Engineer: The target is a putative bacterial toxin-antitoxin system toxin component of the PIN family, possibly just one domain of it. The binder is a nanobody, numbered sequentially.

Target: MKIVIDTNVVFAALKSQRGASFKLISLLSSERFSIAISVPLVIEYEAILKRGRLSTAITEKDIADFIDFFCYIGDQQEIFFLWRPFLPDSGDDHILEVAVASNCDAIVTYNKRHFKNVEKFGIRVLDPKEFLIELGVIL

Starting binder: EVQLVESGGGLVQTGGSLRLSCTASGSISSFLQIGWYRQVPGTQYELVAGIFIGGLLFYEDSVKGRFTISRDNAKNTLYLQMNSLKPEDTGMYYCAGPPRGRRSRSWGQGTQVTVSS

How does it sit?

Analyst: Every structure and effect here is computed, and none comes from measurement. The binder's CDR2 residues F52, I53, L56 and F58 cover a hydrophobic patch around target L14, F22, I25 and F66. Binder L32 and P98 rest on target F69, while CDR3 reaches target Y72 and I73. Binder E60 and R100 form salt bridges with target K23 and D65, respectively.

Engineer: Consider L32F with L56V. Does this step raise, lower or preserve binding?

Analyst: It is predicted to lower it. Binder L32 lies against target D65 and F69, and L56 against target Q17, F22 and I58. The variant cannot be placed reliably, so its contacts are unknown. Valine may be too short, but the substitutions cannot be judged separately.

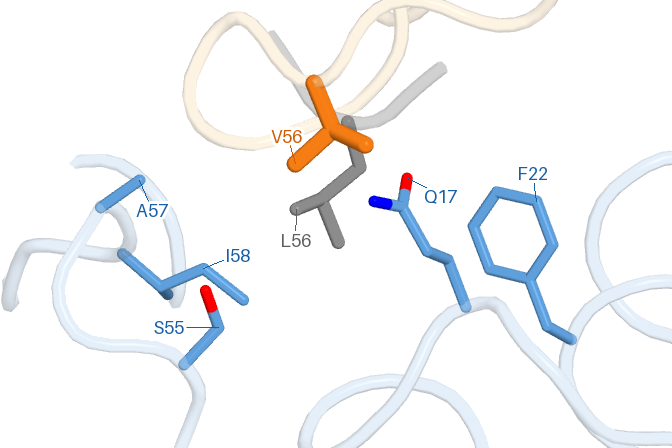
Binder L56V near target Q17, F22 and I58, with the old side chain gray, the new one orange and target residues blue. Each close-up shows one of several predicted models, with close polar atoms joined by dashes; the discussion ignores those that don't recur across predictions.

Engineer: Give a verdict on Q33I with R105Y: tighter, looser or the same?

Analyst: Looser, by prediction. Binder Q33 hydrogen-bonds to the backbone of target L28, and R105 touches target S30. No dependable pose emerges afterward. Isoleucine cannot make that side-chain bond, which may contribute.

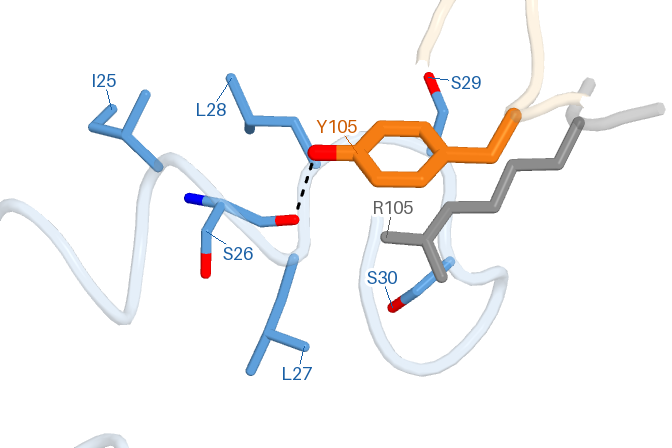
Binder R105Y near target S29 and S30.

Engineer: Does the variant with F52G and L56K bind less well than the current lead?

Analyst: Yes, it is expected to, and its placement is uncertain. Binder F52 covers target L14, F22, I25 and F66. Glycine removes that side chain while lysine brings charge to position 56, plausibly spoiling the hydrophobic fit.

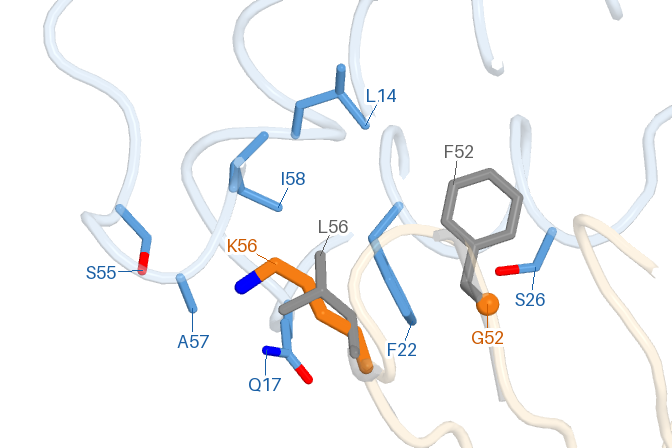
Binder F52G and L56K near target L14, Q17, F22 and I58.

Engineer: Weaker or stronger: the binder with L32I and R105N?

Analyst: Much stronger in the prediction, so both carry forward. Binder I32 keeps leucine's contacts with target D65 and F69. N105 trades arginine's contact with target S30 for packing and hydrogen bonds with target S29, including one between backbones. Binder I53 loses target L14. A compact amide may suit this polar loop, though neither substitution is isolated.

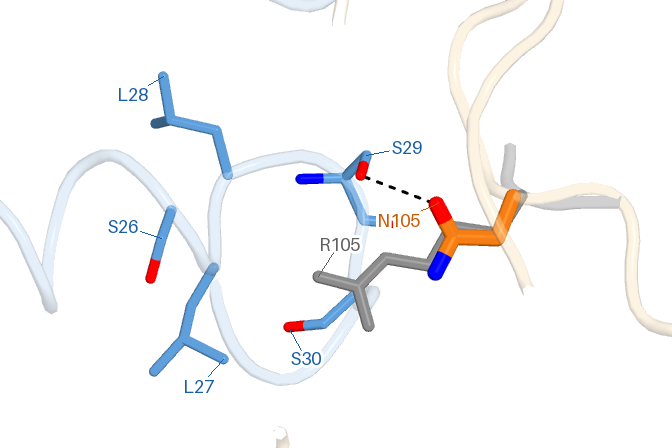
Binder R105N beside target L28, S29 and S30.

Engineer: Would L57A with R100I hurt the binder's grip?

Analyst: Yes, modelled binding weakens. Binder L57 only grazes the target, and A57 makes a backbone hydrogen bond to target Q17. R100 sits near the like-charged target K61 but pairs with target D65, whereas I100 finds no stable partner. Binder I53 gains target L14 and I58, and binder R103 loses target Y72. Leaving position 100 unengaged may be the cost.

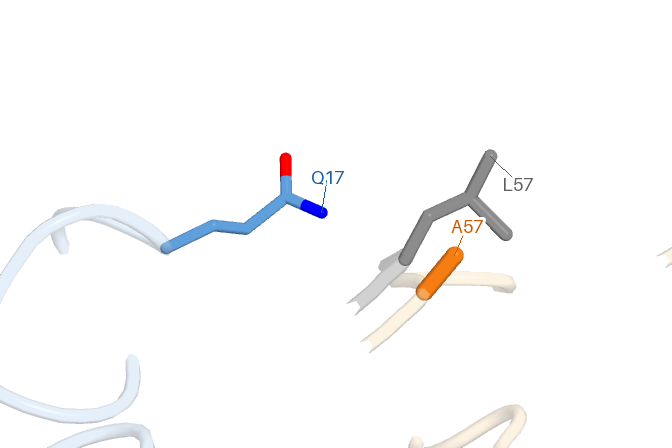
Binder L57A beside target Q17.

Engineer: What happens to binding with S104K?

Analyst: It is predicted to stay about level, so the current lead stands. Binder S104 hydrogen-bonds to target E31. Lysine keeps touching that glutamate but loses the bond and forms no salt bridge despite the opposite charge.

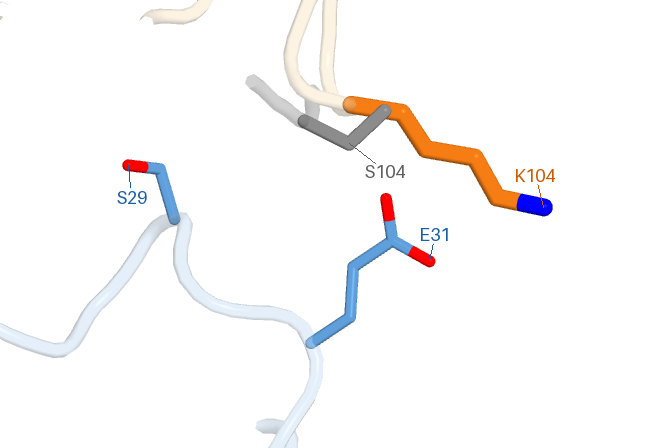
Binder S104K near target S29 and E31.

Engineer: Take R103E with S104Y. Is binding raised, lowered or preserved?

Analyst: Sharply lowered, as computed. Binder R103 packs against target Y72 and I73, bonds to the latter's backbone and forms a salt bridge with target D75. E103 keeps only faint contact, and Y104 hardly reaches target E31, though binder I53 regains target L14. Repulsion from target D75 is plausible, but tyrosine's bulk could also matter.

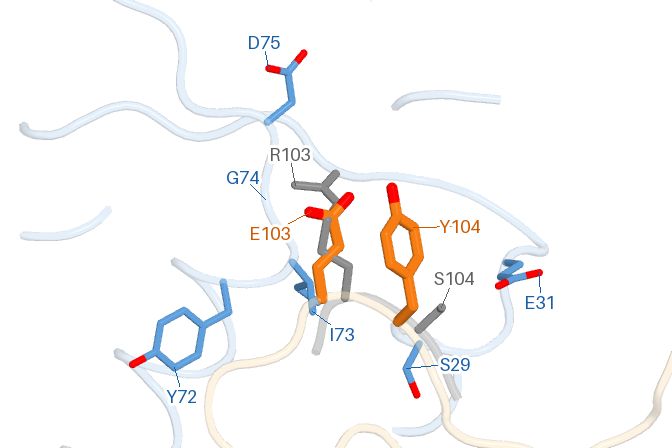
Binder R103E and S104Y near target E31, Y72, I73 and D75.

Engineer: Your verdict on L57H with R100Y?

Analyst: Predicted tighter, making this the current lead. Binder H57, like leucine, only brushes target Q17 and F22. Y100 gives up the salt bridge to target D65 and escapes target K61, instead hydrogen-bonding to target D68 and packing against target Y72. Binder I32, Q33 and F52 gain contacts, while L56 and R103 each lose one. Tyrosine's ring and hydroxyl seem suited to this mixed surface, but the gain belongs to the pair.

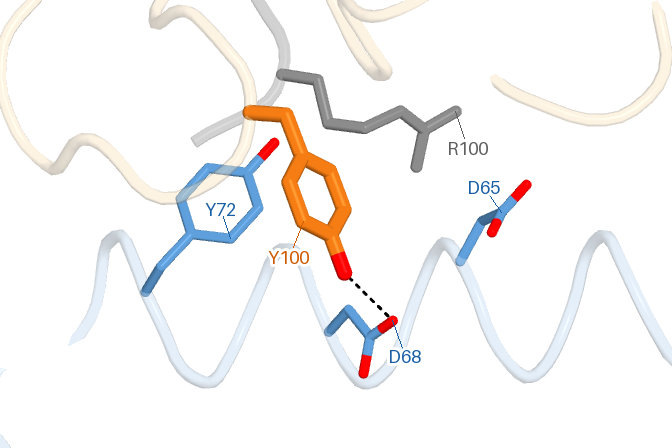
Binder R100Y near target D65, D68 and Y72.

Engineer: Does the variant with I53M and R103L bind less well than the current lead?

Analyst: Yes, far less well by prediction. Binder I53 nestles against target L14, D62 and F66, and R103 bonds to target D75 and the backbone of target G74. Methionine changes the shape and leucine removes the polar groups, but without a trustworthy pose the cause stays open.

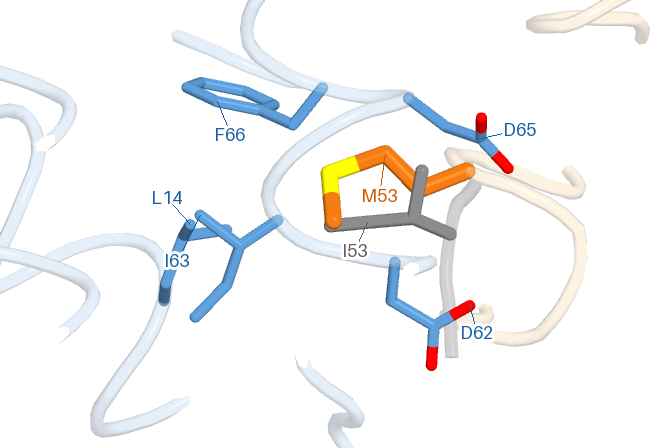
Binder I53M near target L14, D62 and F66.

Engineer: Weaker or stronger with Q33I and R103P?

Analyst: Much weaker, the prediction says, with no settled pose. Binder Q33 now hydrogen-bonds to target I25's backbone and to target S29. Isoleucine cannot replace its amide, and proline both removes R103's bonding groups and constrains CDR3. Either could be responsible.

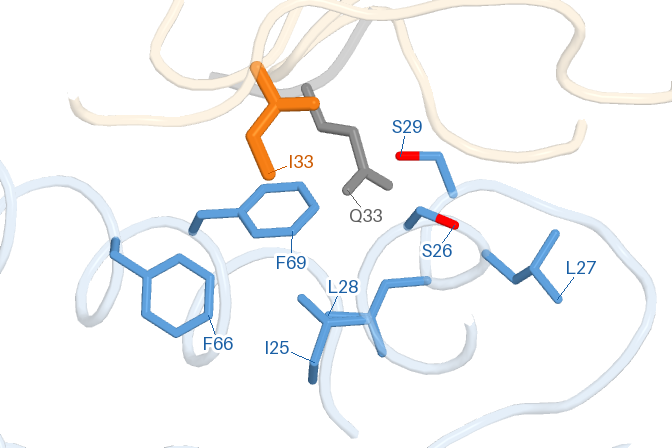
Binder Q33I near target I25, S26, S29 and F69.

Engineer: Would F52I hurt the grip?

Analyst: No, it is expected to improve it, and joins the current lead. Binder F52 contacts target I25, F66 and F69, while I52 contacts target F22, I25 and S26. Binder L56 recovers target I58 and binder P98 gains target I73, although Q33 loses two contacts. The smaller hydrophobic side chain may let its neighbors settle closer.

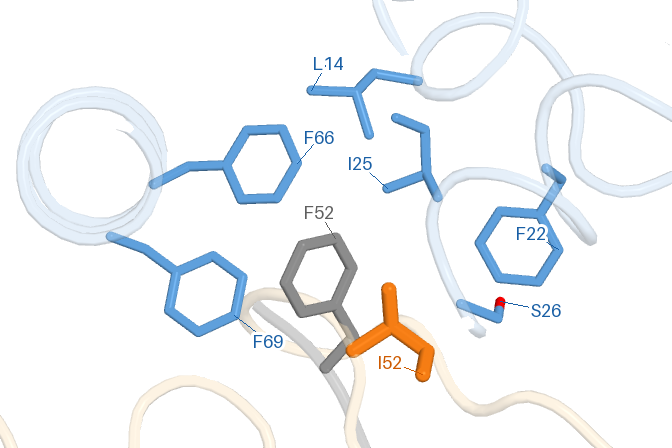
Binder F52I among target F22, I25, S26, F66 and F69.

Engineer: What happens with L56I and G101D?

Analyst: Predicted binding falls steeply, and the pose becomes unreliable. Binder L56 fits against target Q17, F22, A57 and I58, while G101 just skims target Y72. Isoleucine's branching may fit poorly, or aspartate may be unwelcome near the acidic target helix.

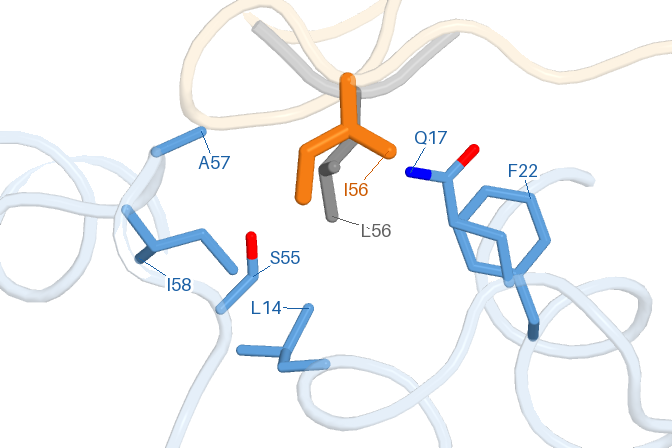
Binder L56I near target Q17, F22, A57 and I58.

Engineer: Consider F58L. Does it raise, lower or preserve binding?

Analyst: It lowers computed binding. Both side chains touch target F22, K23 and S26, though binder L47 loses target S26. The contacts explain little, but the ring may cover this surface more fully.

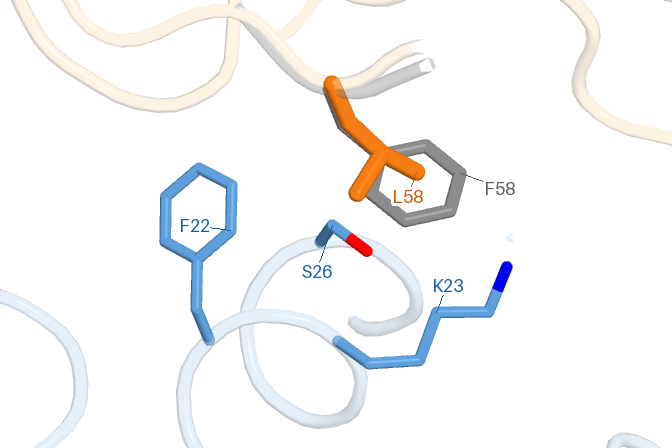
Binder F58L beside target F22, K23 and S26.

Engineer: Tighter, looser or the same with I32F?

Analyst: About the same in prediction, so I32 stays. Phenylalanine keeps target D65 and F69 and trades target Y72 for F66, while binder I53 gains target I58. This position seems to accept different hydrophobic shapes.

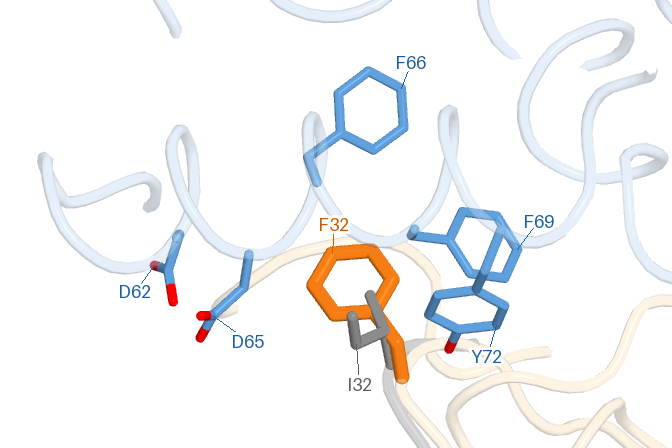
Binder I32F near target D65, F66, F69 and Y72.

Engineer: Does the R103S variant bind less well than the current lead?

Analyst: No, it is modelled to bind about as well, and the lead is unchanged. Binder R103 bonds to target I73's backbone and packs against target I73 and D75. Serine scarcely reaches the target, so those contacts appear dispensable here, and losing arginine may not itself explain the earlier drops.

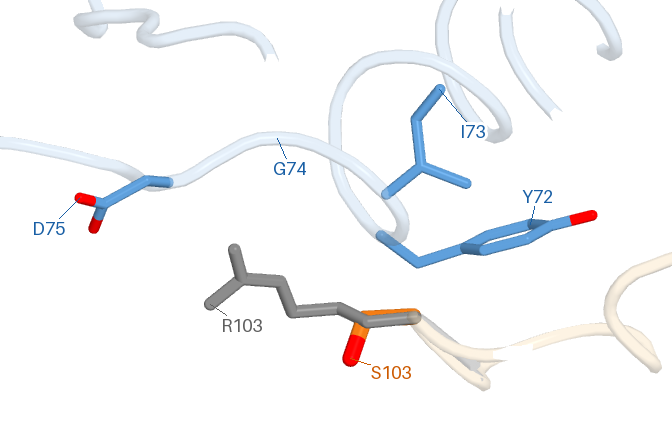
Binder R103S near target Y72, I73 and D75.

Engineer: Weaker or stronger with I52P and G101L?

Analyst: Neither, by prediction, so they are not kept. Binder P52 retains target F22 and S26 but loses target I25. L101, like glycine, only skims target Y72. Binder Q33 adds contacts with target S29, perhaps compensating.

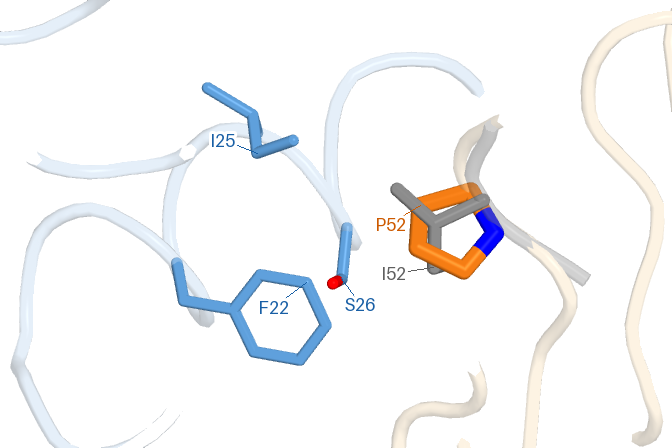
Binder I52P beside target F22, I25 and S26.

Engineer: Which design is best overall?

Analyst: The one carrying L32I, F52I, L57H, R100Y and R105N. It is predicted to bind far better than the start, with a confidently modelled interface.

Final binder: EVQLVESGGGLVQTGGSLRLSCTASGSISSFIQIGWYRQVPGTQYELVAGIIIGGLHFYEDSVKGRFTISRDNAKNTLYLQMNSLKPEDTGMYYCAGPPYGRRSNSWGQGTQVTVSS

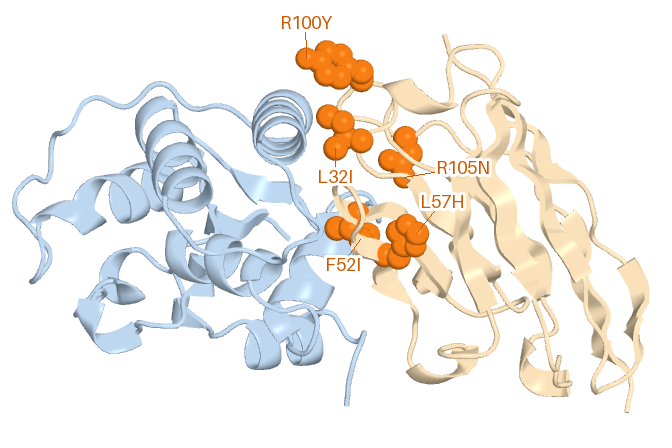
The final complex, with the target pale blue, the binder pale orange and side chains that differ from the start as orange spheres.

Engineer: What does this target want from a binder?

Analyst: The predictions favor a hydrophobic CDR2 over target L14, F22, I25 and F66, with isoleucine at binder positions 52 and 53, leucine at 56 and phenylalanine at 58. Target F69 and Y72 take a hydrophobic residue at binder 32 and proline at 98, while binder Y100 offers a ring to target Y72 and a hydroxyl to target D68.

Around target S29 to R32, they favor hydrogen bonding, supplied by binder Q33 and N105 and framework residues Y37, Q44 and W107. Serine at binder 103 and lysine at 104 are each tolerated.

They disfavor shrinking binder F58 to leucine. They also caution against replacing binder Q33 with isoleucine, changing L56, stripping position 52 to glycine or putting acidic residues at 101 or 103, though that evidence comes only from paired substitutions.